Engineer: The target is a DUF2188 domain-containing protein from Thermomonosporaceae: MALEITKTTMTATLNDKVIATGTRTPTGWHVTTWPTPLDRNAAITALSLAERIITHGEDDPCVIEWRRELAHG

The starting antibody Fv, numbered sequentially along each chain, is: VH: EVQLVQSGAEVKKPGSSVKVSCKASGGIFLIYAISWVRQAPGQGLEWMGGIIPITNLANYAQKFQGRVTITADESTSTAYMELSSLRSEDTAVYYCARPRQARPLFVSWGQGTLVTVSS VL: NFMLTQPHSVSESPGKTVTISCTRSSGRISSKTVYWYQQRPGSAPTTVIYRANKRPSGVPDRFSGSIDSSSNSASLTISGLKTEDEADYYCQSYDIYEYYLVFGGGTKLTVL

The predicted pose of the binder on its target:
Amino acid sequence: MALEITKTTMTATLNDKVIATGTRTPTGWHVTTWPTPLDRNAAITALSLAERIITHGEDDPCVIEWRRELAHG
Amino acid sequence: EVQLVQSGAEVKKPGSSVKVSCKASGGIFLIYAISWVRQAPGQGLEWMGGIIPITNLANYAQKFQGRVTITADESTSTAYMELSSLRSEDTAVYYCARPRQARPLFVSWGQGTLVTVSS
Amino acid sequence: NFMLTQPHSVSESPGKTVTISCTRSSGRISSKTVYWYQQRPGSAPTTVIYRANKRPSGVPDRFSGSIDSSSNSASLTISGLKTEDEADYYCQSYDIYEYYLVFGGGTKLTVL
Repeated sequence: MALEITKTTMTATLNDKVIATGTRTPTGWHVTTWPTPLDRNAAITALSLAERIITHGEDDPCVIEWRRELAHG
Repeated sequence: EVQLVQSGAEVKKPGSSVKVSCKASGGIFLIYAISWVRQAPGQGLEWMGGIIPITNLANYAQKFQGRVTITADESTSTAYMELSSLRSEDTAVYYCARPRQARPLFVSWGQGTLVTVSS
Repeated sequence: NFMLTQPHSVSESPGKTVTISCTRSSGRISSKTVYWYQQRPGSAPTTVIYRANKRPSGVPDRFSGSIDSSSNSASLTISGLKTEDEADYYCQSYDIYEYYLVFGGGTKLTVL
């Protein structure tokens, strides 16, 4: 996965295809694959989650744990 | 629970560099940011920077920009902090810390590594 | 960037209540970003309050936290003081967009 992060945008690309993006909002980062605003590190985790679901599936231990951690935060 | 074990104390000369390790166990290392915080004798806590191991993306406090390098090795579940151009005022205990979630709630702290910079 | 200002020291008798303030120099203080740490001599810090007013498991309910928007500050309150509460206390906040962290200067609590 390639990650491009600027002061205002985040872009996750897998095999030359954009799979998720992040943008700044007044309440944090909005990531296209996550329903609530996130701080920077949670947003990067959500982008990594999107890629990991594609490459490893929903049953992957990291996917399960990342989803749990993001939901609590 | 993630446990953080740091490398041992070091004595360094001014102008040299130090690299402190922080090995994580008991959790999925790739998920969580690792931060480095130092404390000079009799002084307060000072955040130096952190890293997200899965992405290898690091960020640094402005005071340390250009002198500090933070890295991670996922194969060994270990984060590293290297501070260059050491001065006597860099004498401190260096802590690694891990948030419980993707937020800086530092629920796991390493035991600390004393770095002494003296001539 | 911003600074967090704490009193250098506070003291109070066992059984009494103490409040430690933490004032943010610029930008609005947010309850979602405020954390409090206790550090005893020779030990690593431990978290006593997260997100301004929440306690991690194992922290006694005599530790509480609050936000005062009018003074742009957070407070840690310790009631029913015990001699074991004698420690240094640090507030910490961070920038949600760039994820940089700021610690307050620390407060030495003495329990007389």

Analyst: All structures and binding effects here are computed predictions rather than measurements.

Engineer: Would VH I28N + VL Y97L be a gain or a loss for binding?

Analyst: Neither, by prediction. VH N28 gives up most of the packing on target C62 and E65. VL L97 loses tyrosine's hydrogen bonds to the target backbone at T25, P26 and G28. Its retained packing on target R24 and G28 and backbone bond to W29 may suffice.

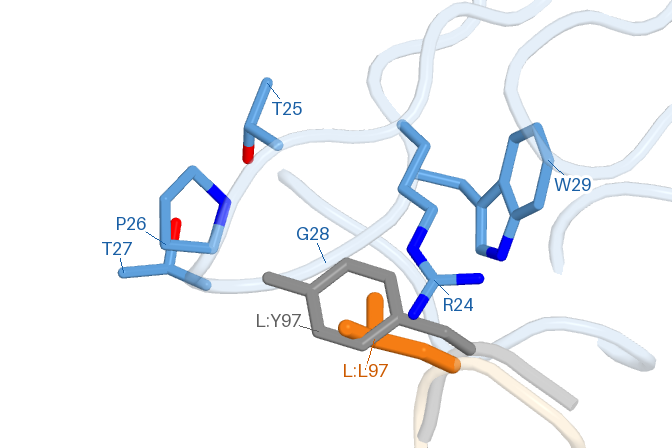
VL Y97L beside target R24 through W29, with the old side chain gray, the new one orange and target residues blue. The close-ups each come from a single predicted structure, whose polar contacts are dashed; the description keeps to bonds found in a majority of the models.

Engineer: Tag VH Y32K + VL I96E as better, worse or a tie.

Analyst: Far worse, as modelled. VL I96 packs against target D39, where glutamate could be repelled, and VH Y32 grazes target E65 and E69. The variant has no reliable pose, so the cause is uncertain.

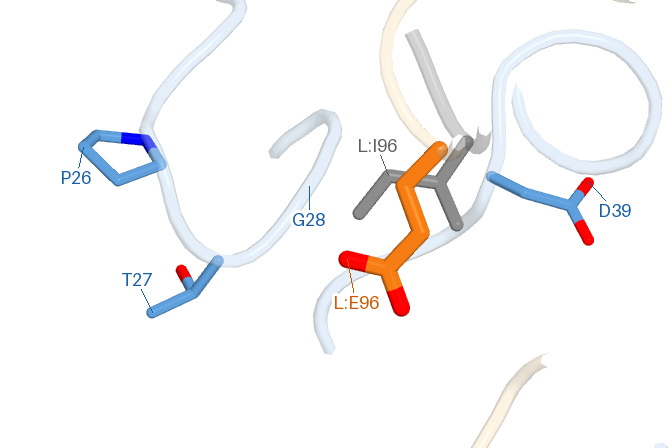
VL I96E with target P26, T27, G28 and D39.

Engineer: Suppose someone swaps in VH R100T + A102L. Is that an upgrade?

Analyst: No, a predicted wash. VH 100 loses a faint contact with target E69, while VH 102 goes from brushing target D39 and A42 to packing against E69 and L70, without evident net benefit.

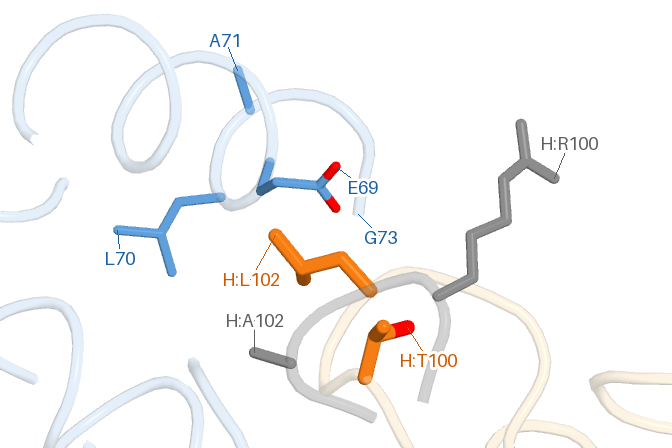
VH R100T + A102L near target E69 and L70, with the old binder laid onto the new pose.

Engineer: Is VH I52S + T55H a gain or a loss?

Analyst: A predicted loss. In CDR-H2, serine abandons the packing on target N41 and I44, and histidine trades packing on target L3 and I44 for a hydrogen bond to S48. Uncovering that nonpolar patch may be the cost.

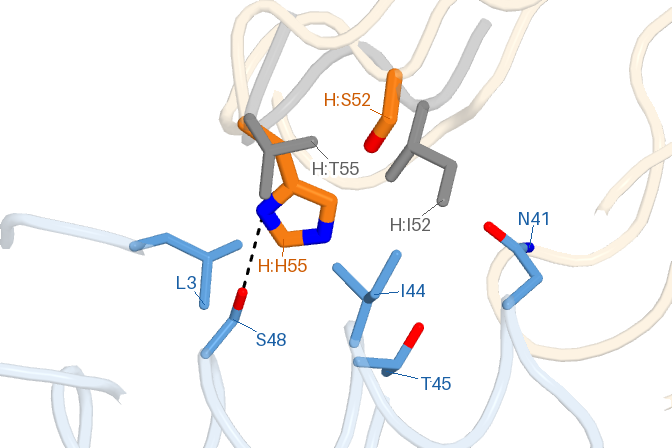
VH I52S + T55H with target L3, N41, I44 and S48.

Engineer: Better, worse or a tie for VH I31R + L57H?

Analyst: Worse, by prediction. VH R31 keeps target W66 but leaves E65, and its positive charge sits near target R52, a plausible penalty. VH H57 exchanges packing on target L3 and I44 for packing on I5 and a hydrogen bond to R40.

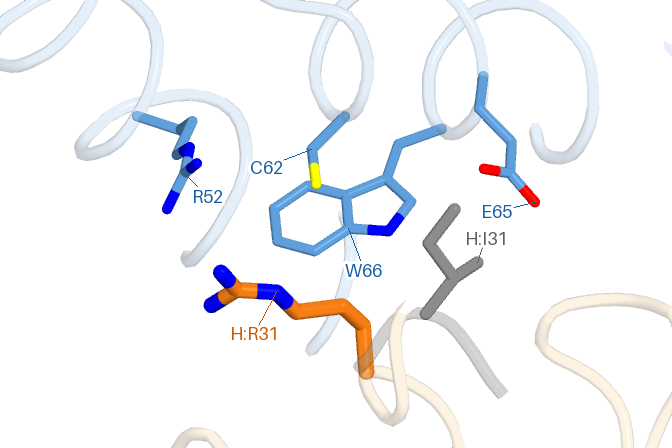
VH I31R with target R52, C62, E65 and W66.

Engineer: Would VL R51F + Y99R be an upgrade?

Analyst: No, a modelled downgrade. VL Y99 lies against target D39, R40 and N41, whereas arginine only skims R40, perhaps deterred by the like charge. VL F51 also loses slight contacts with target H72 and G73.

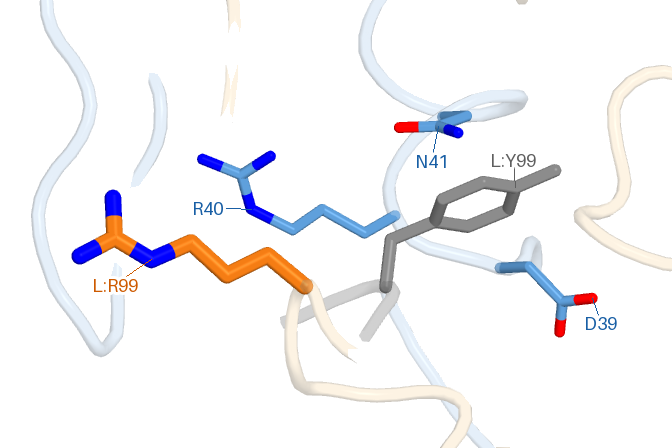
VL Y99R with target D39, R40 and N41.

Engineer: Gain or loss with VH Y32K + I52Q?

Analyst: A large predicted loss. VH Q52 holds target I44 but releases N41, and VH K32 loses tyrosine's light touch on target E65 and E69. VH I31 and L57 lose packing too, suggesting the disturbance spreads.

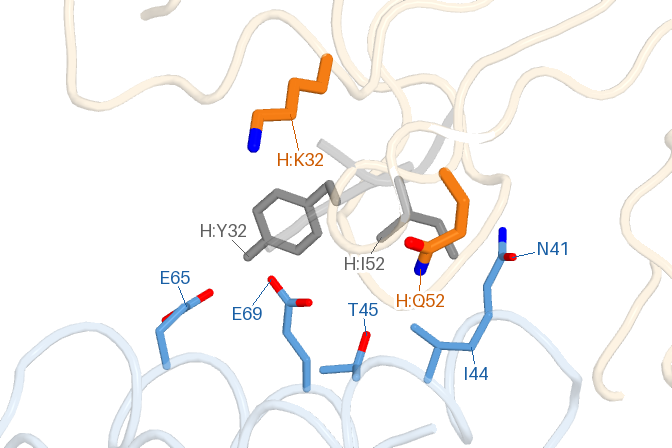
VH Y32K + I52Q with target N41, I44, E65 and E69.

Engineer: How would you tag VH I52L + T55A?

Analyst: Better, as computed, and it becomes the template. Leucine preserves the packing on target N41 and I44, while alanine only grazes target L3 and I44, where threonine packs. These contacts don't explain the gain, and neither replacement is isolated.

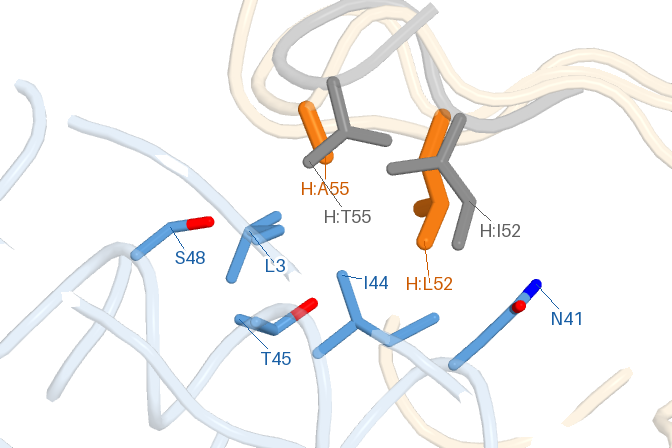
VH I52L + T55A with target L3, N41, I44 and S48.

Engineer: Suppose VH L52I + VL E98R goes in. An upgrade?

Analyst: No, a steep predicted downgrade. VH 52 still packs against target N41 and I44. The likelier cause is the charge reversal at VL 98, which replaces a salt bridge to target R24 with a glancing contact on R40. Neighboring VL Y97 and Y99 also lose contacts.

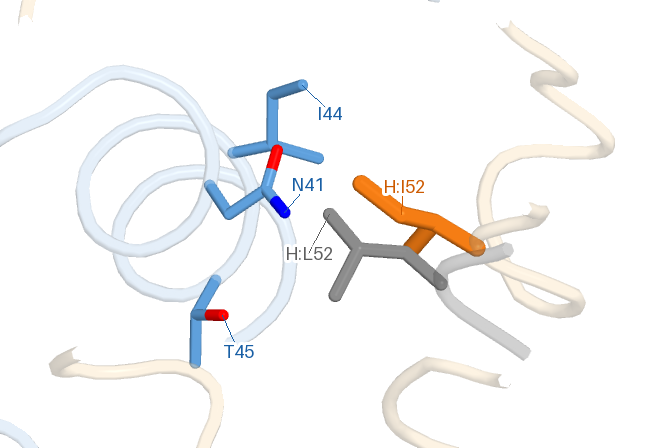
VH L52I with target N41, I44 and T45.

Engineer: Would VH L30H + VL Y99L be a gain or a loss?

Analyst: A loss is expected. VH 30 rests on target C62 either way. VL L99 keeps target R40 and N41 but no longer reaches D39, which may account for the drop.

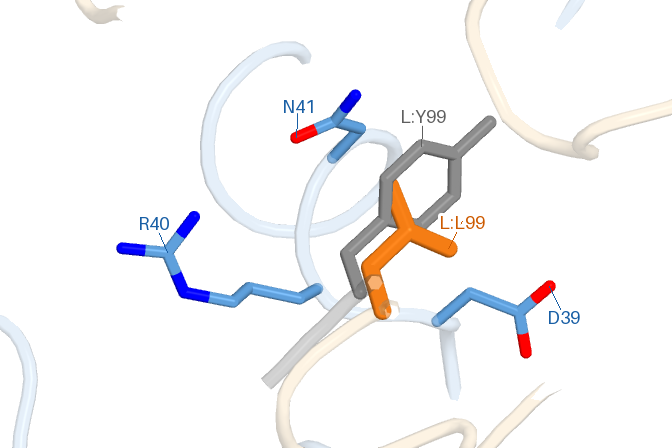
VL Y99L with target D39, R40 and N41.

Engineer: Which tag fits VH I31A + L52D?

Analyst: Far worse, by prediction. Alanine surrenders packing on target C62, E65 and W66, making just a backbone hydrogen bond to W66. Aspartate leaves target N41 and hardly reaches I44, a nonpolar residue probably ill suited to a charged partner.

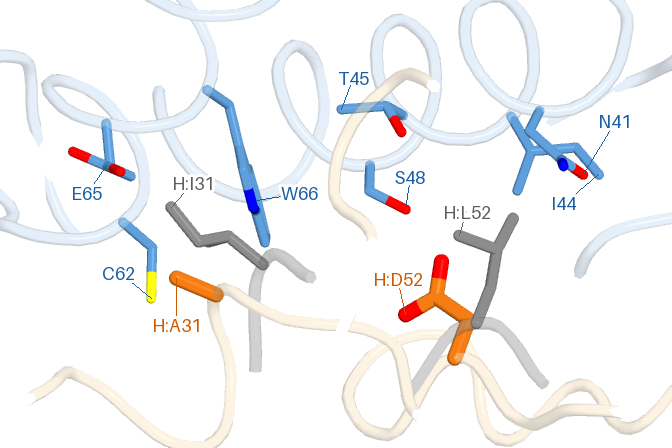
VH I31A + L52D with target N41, I44, C62, E65 and W66.

Engineer: Is swapping in VH Q101A + A102K an upgrade?

Analyst: Yes, a predicted upgrade, and the new template. In CDR-H3, A101 retains glutamine's packing on target W66 and E69 and adds a backbone hydrogen bond to E69. VH 102 goes from skimming target D39 and A42 to lying against L70. Either could contribute.

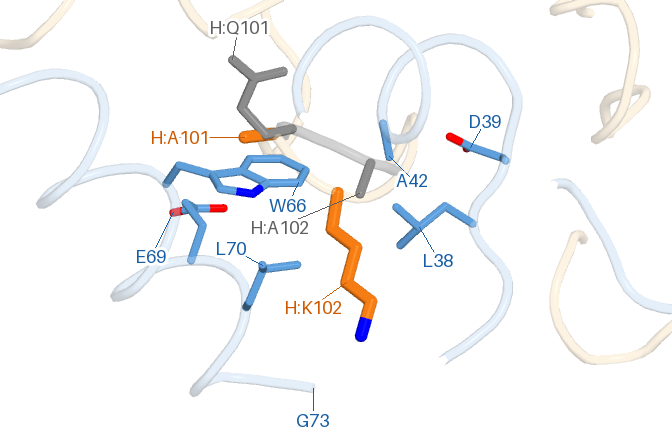
VH Q101A + A102K with target D39, A42, W66, E69 and L70.

Engineer: Gain or loss for VH P104K + VL I96K?

Analyst: A modelled loss. VL K96 forfeits both the packing on target D39 and the backbone pairing with R40, and VH K104 loses a faint contact with target D39. The pose shifts, moving VH R100's salt bridge from target E69 to D39. VL I96 may help hold the alignment.

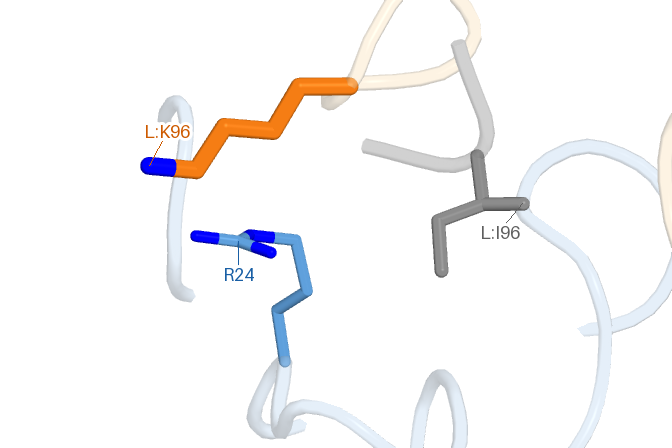
VL I96K near target R24, with the old binder laid onto the new pose.

Engineer: Tag VH R103E: better, worse or a tie?

Analyst: Better, by prediction, so it joins the template. Arginine's hydrogen bond to the backbone of target G73 disappears, and VL R51 bonds there instead. Glutamate merely brushes target D39, so the benefit may be indirect.

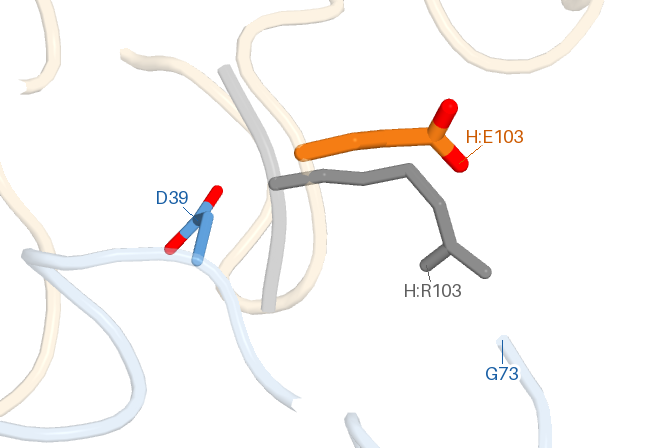
VH R103E with target D39 and G73.

Engineer: Would VL Y99N be an upgrade?

Analyst: No, a computed wash, so the template stays. Asparagine keeps the packing on target D39 and N41, adds R40, and hydrogen bonds to D39 and the backbone of R40 and N41. VL Y94 loses its bond to target D39, possibly offsetting that.

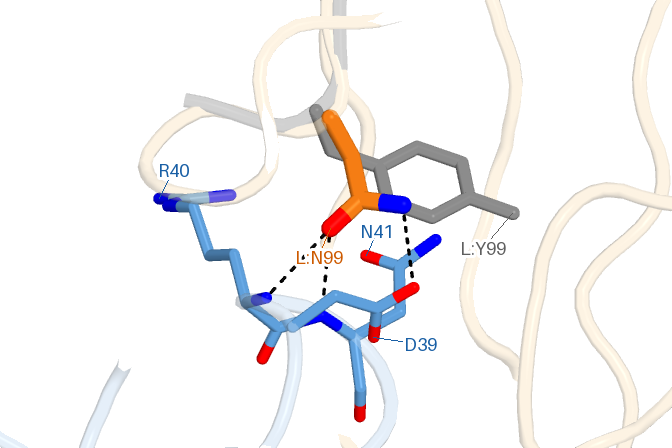
VL Y99N with target D39, R40 and N41.

Engineer: Is VH L30I + L52I a gain or a loss?

Analyst: Neither one, as modelled. VH 30 still sits against target C62, and VH 52 against target N41 and I44. Both sites appear to accept either isomer.

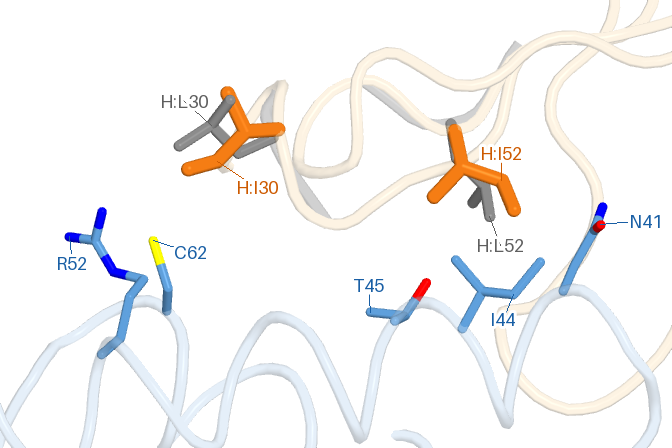
VH L30I + L52I with target N41, I44 and C62.

Engineer: What tag does VL R28S get?

Analyst: A predicted tie. Neither side chain at this CDR-L1 position contacts the target consistently. VL R51's bond to target G73 is lost, suggesting it is dispensable.

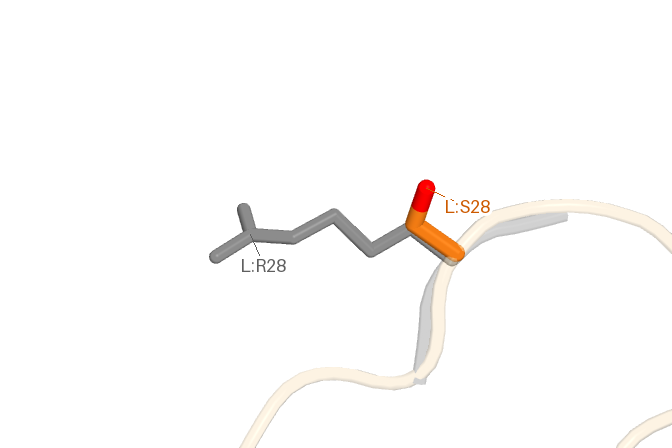
VL R28S, with no target residue close enough to draw.

Engineer: Which design comes out best overall?

Analyst: The template carrying VH I52L + T55A + Q101A + A102K + R103E, predicted to bind far better than the start, with a confidently modelled interface: VH: EVQLVQSGAEVKKPGSSVKVSCKASGGIFLIYAISWVRQAPGQGLEWMGGILPIANLANYAQKFQGRVTITADESTSTAYMELSSLRSEDTAVYYCARPRAKEPLFVSWGQGTLVTVSS VL: NFMLTQPHSVSESPGKTVTISCTRSSGRISSKTVYWYQQRPGSAPTTVIYRANKRPSGVPDRFSGSIDSSSNSASLTISGLKTEDEADYYCQSYDIYEYYLVFGGGTKLTVL

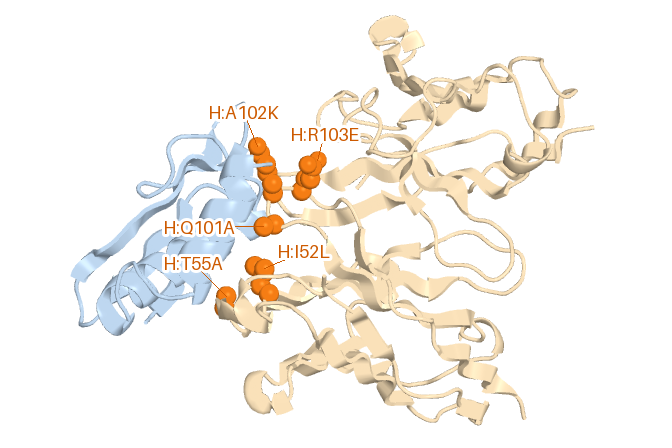
The whole final complex, with the target pale blue, the binder pale orange and side chains that differ from the start as orange spheres.

Engineer: What does this target want from a binder?

Analyst: The predictions favor nonpolar packing on its helices: leucine or isoleucine at VH 52 against target N41 and I44, flanked by VH I54 and L57, and VH I31 against target C62, E65 and W66. They also favor alanine at VH 55 alongside L52, the VH A101 and K102 pair against target E69 and L70, and glutamate over arginine at VH 103.

In CDR-L3, they favor VL I96 on target D39 with its backbone paired to R40, an acidic VL 98 near target R24, and a VL 99 that reaches target D39, whether tyrosine or asparagine.

They disfavor polar or charged residues at VH 52, arginine or alanine at VH 31, lysine at VH 32, either charge at VL 96, arginine at VL 98, and arginine or leucine at VL 99. Those warnings all come from paired replacements, so blame for any single one remains an inference.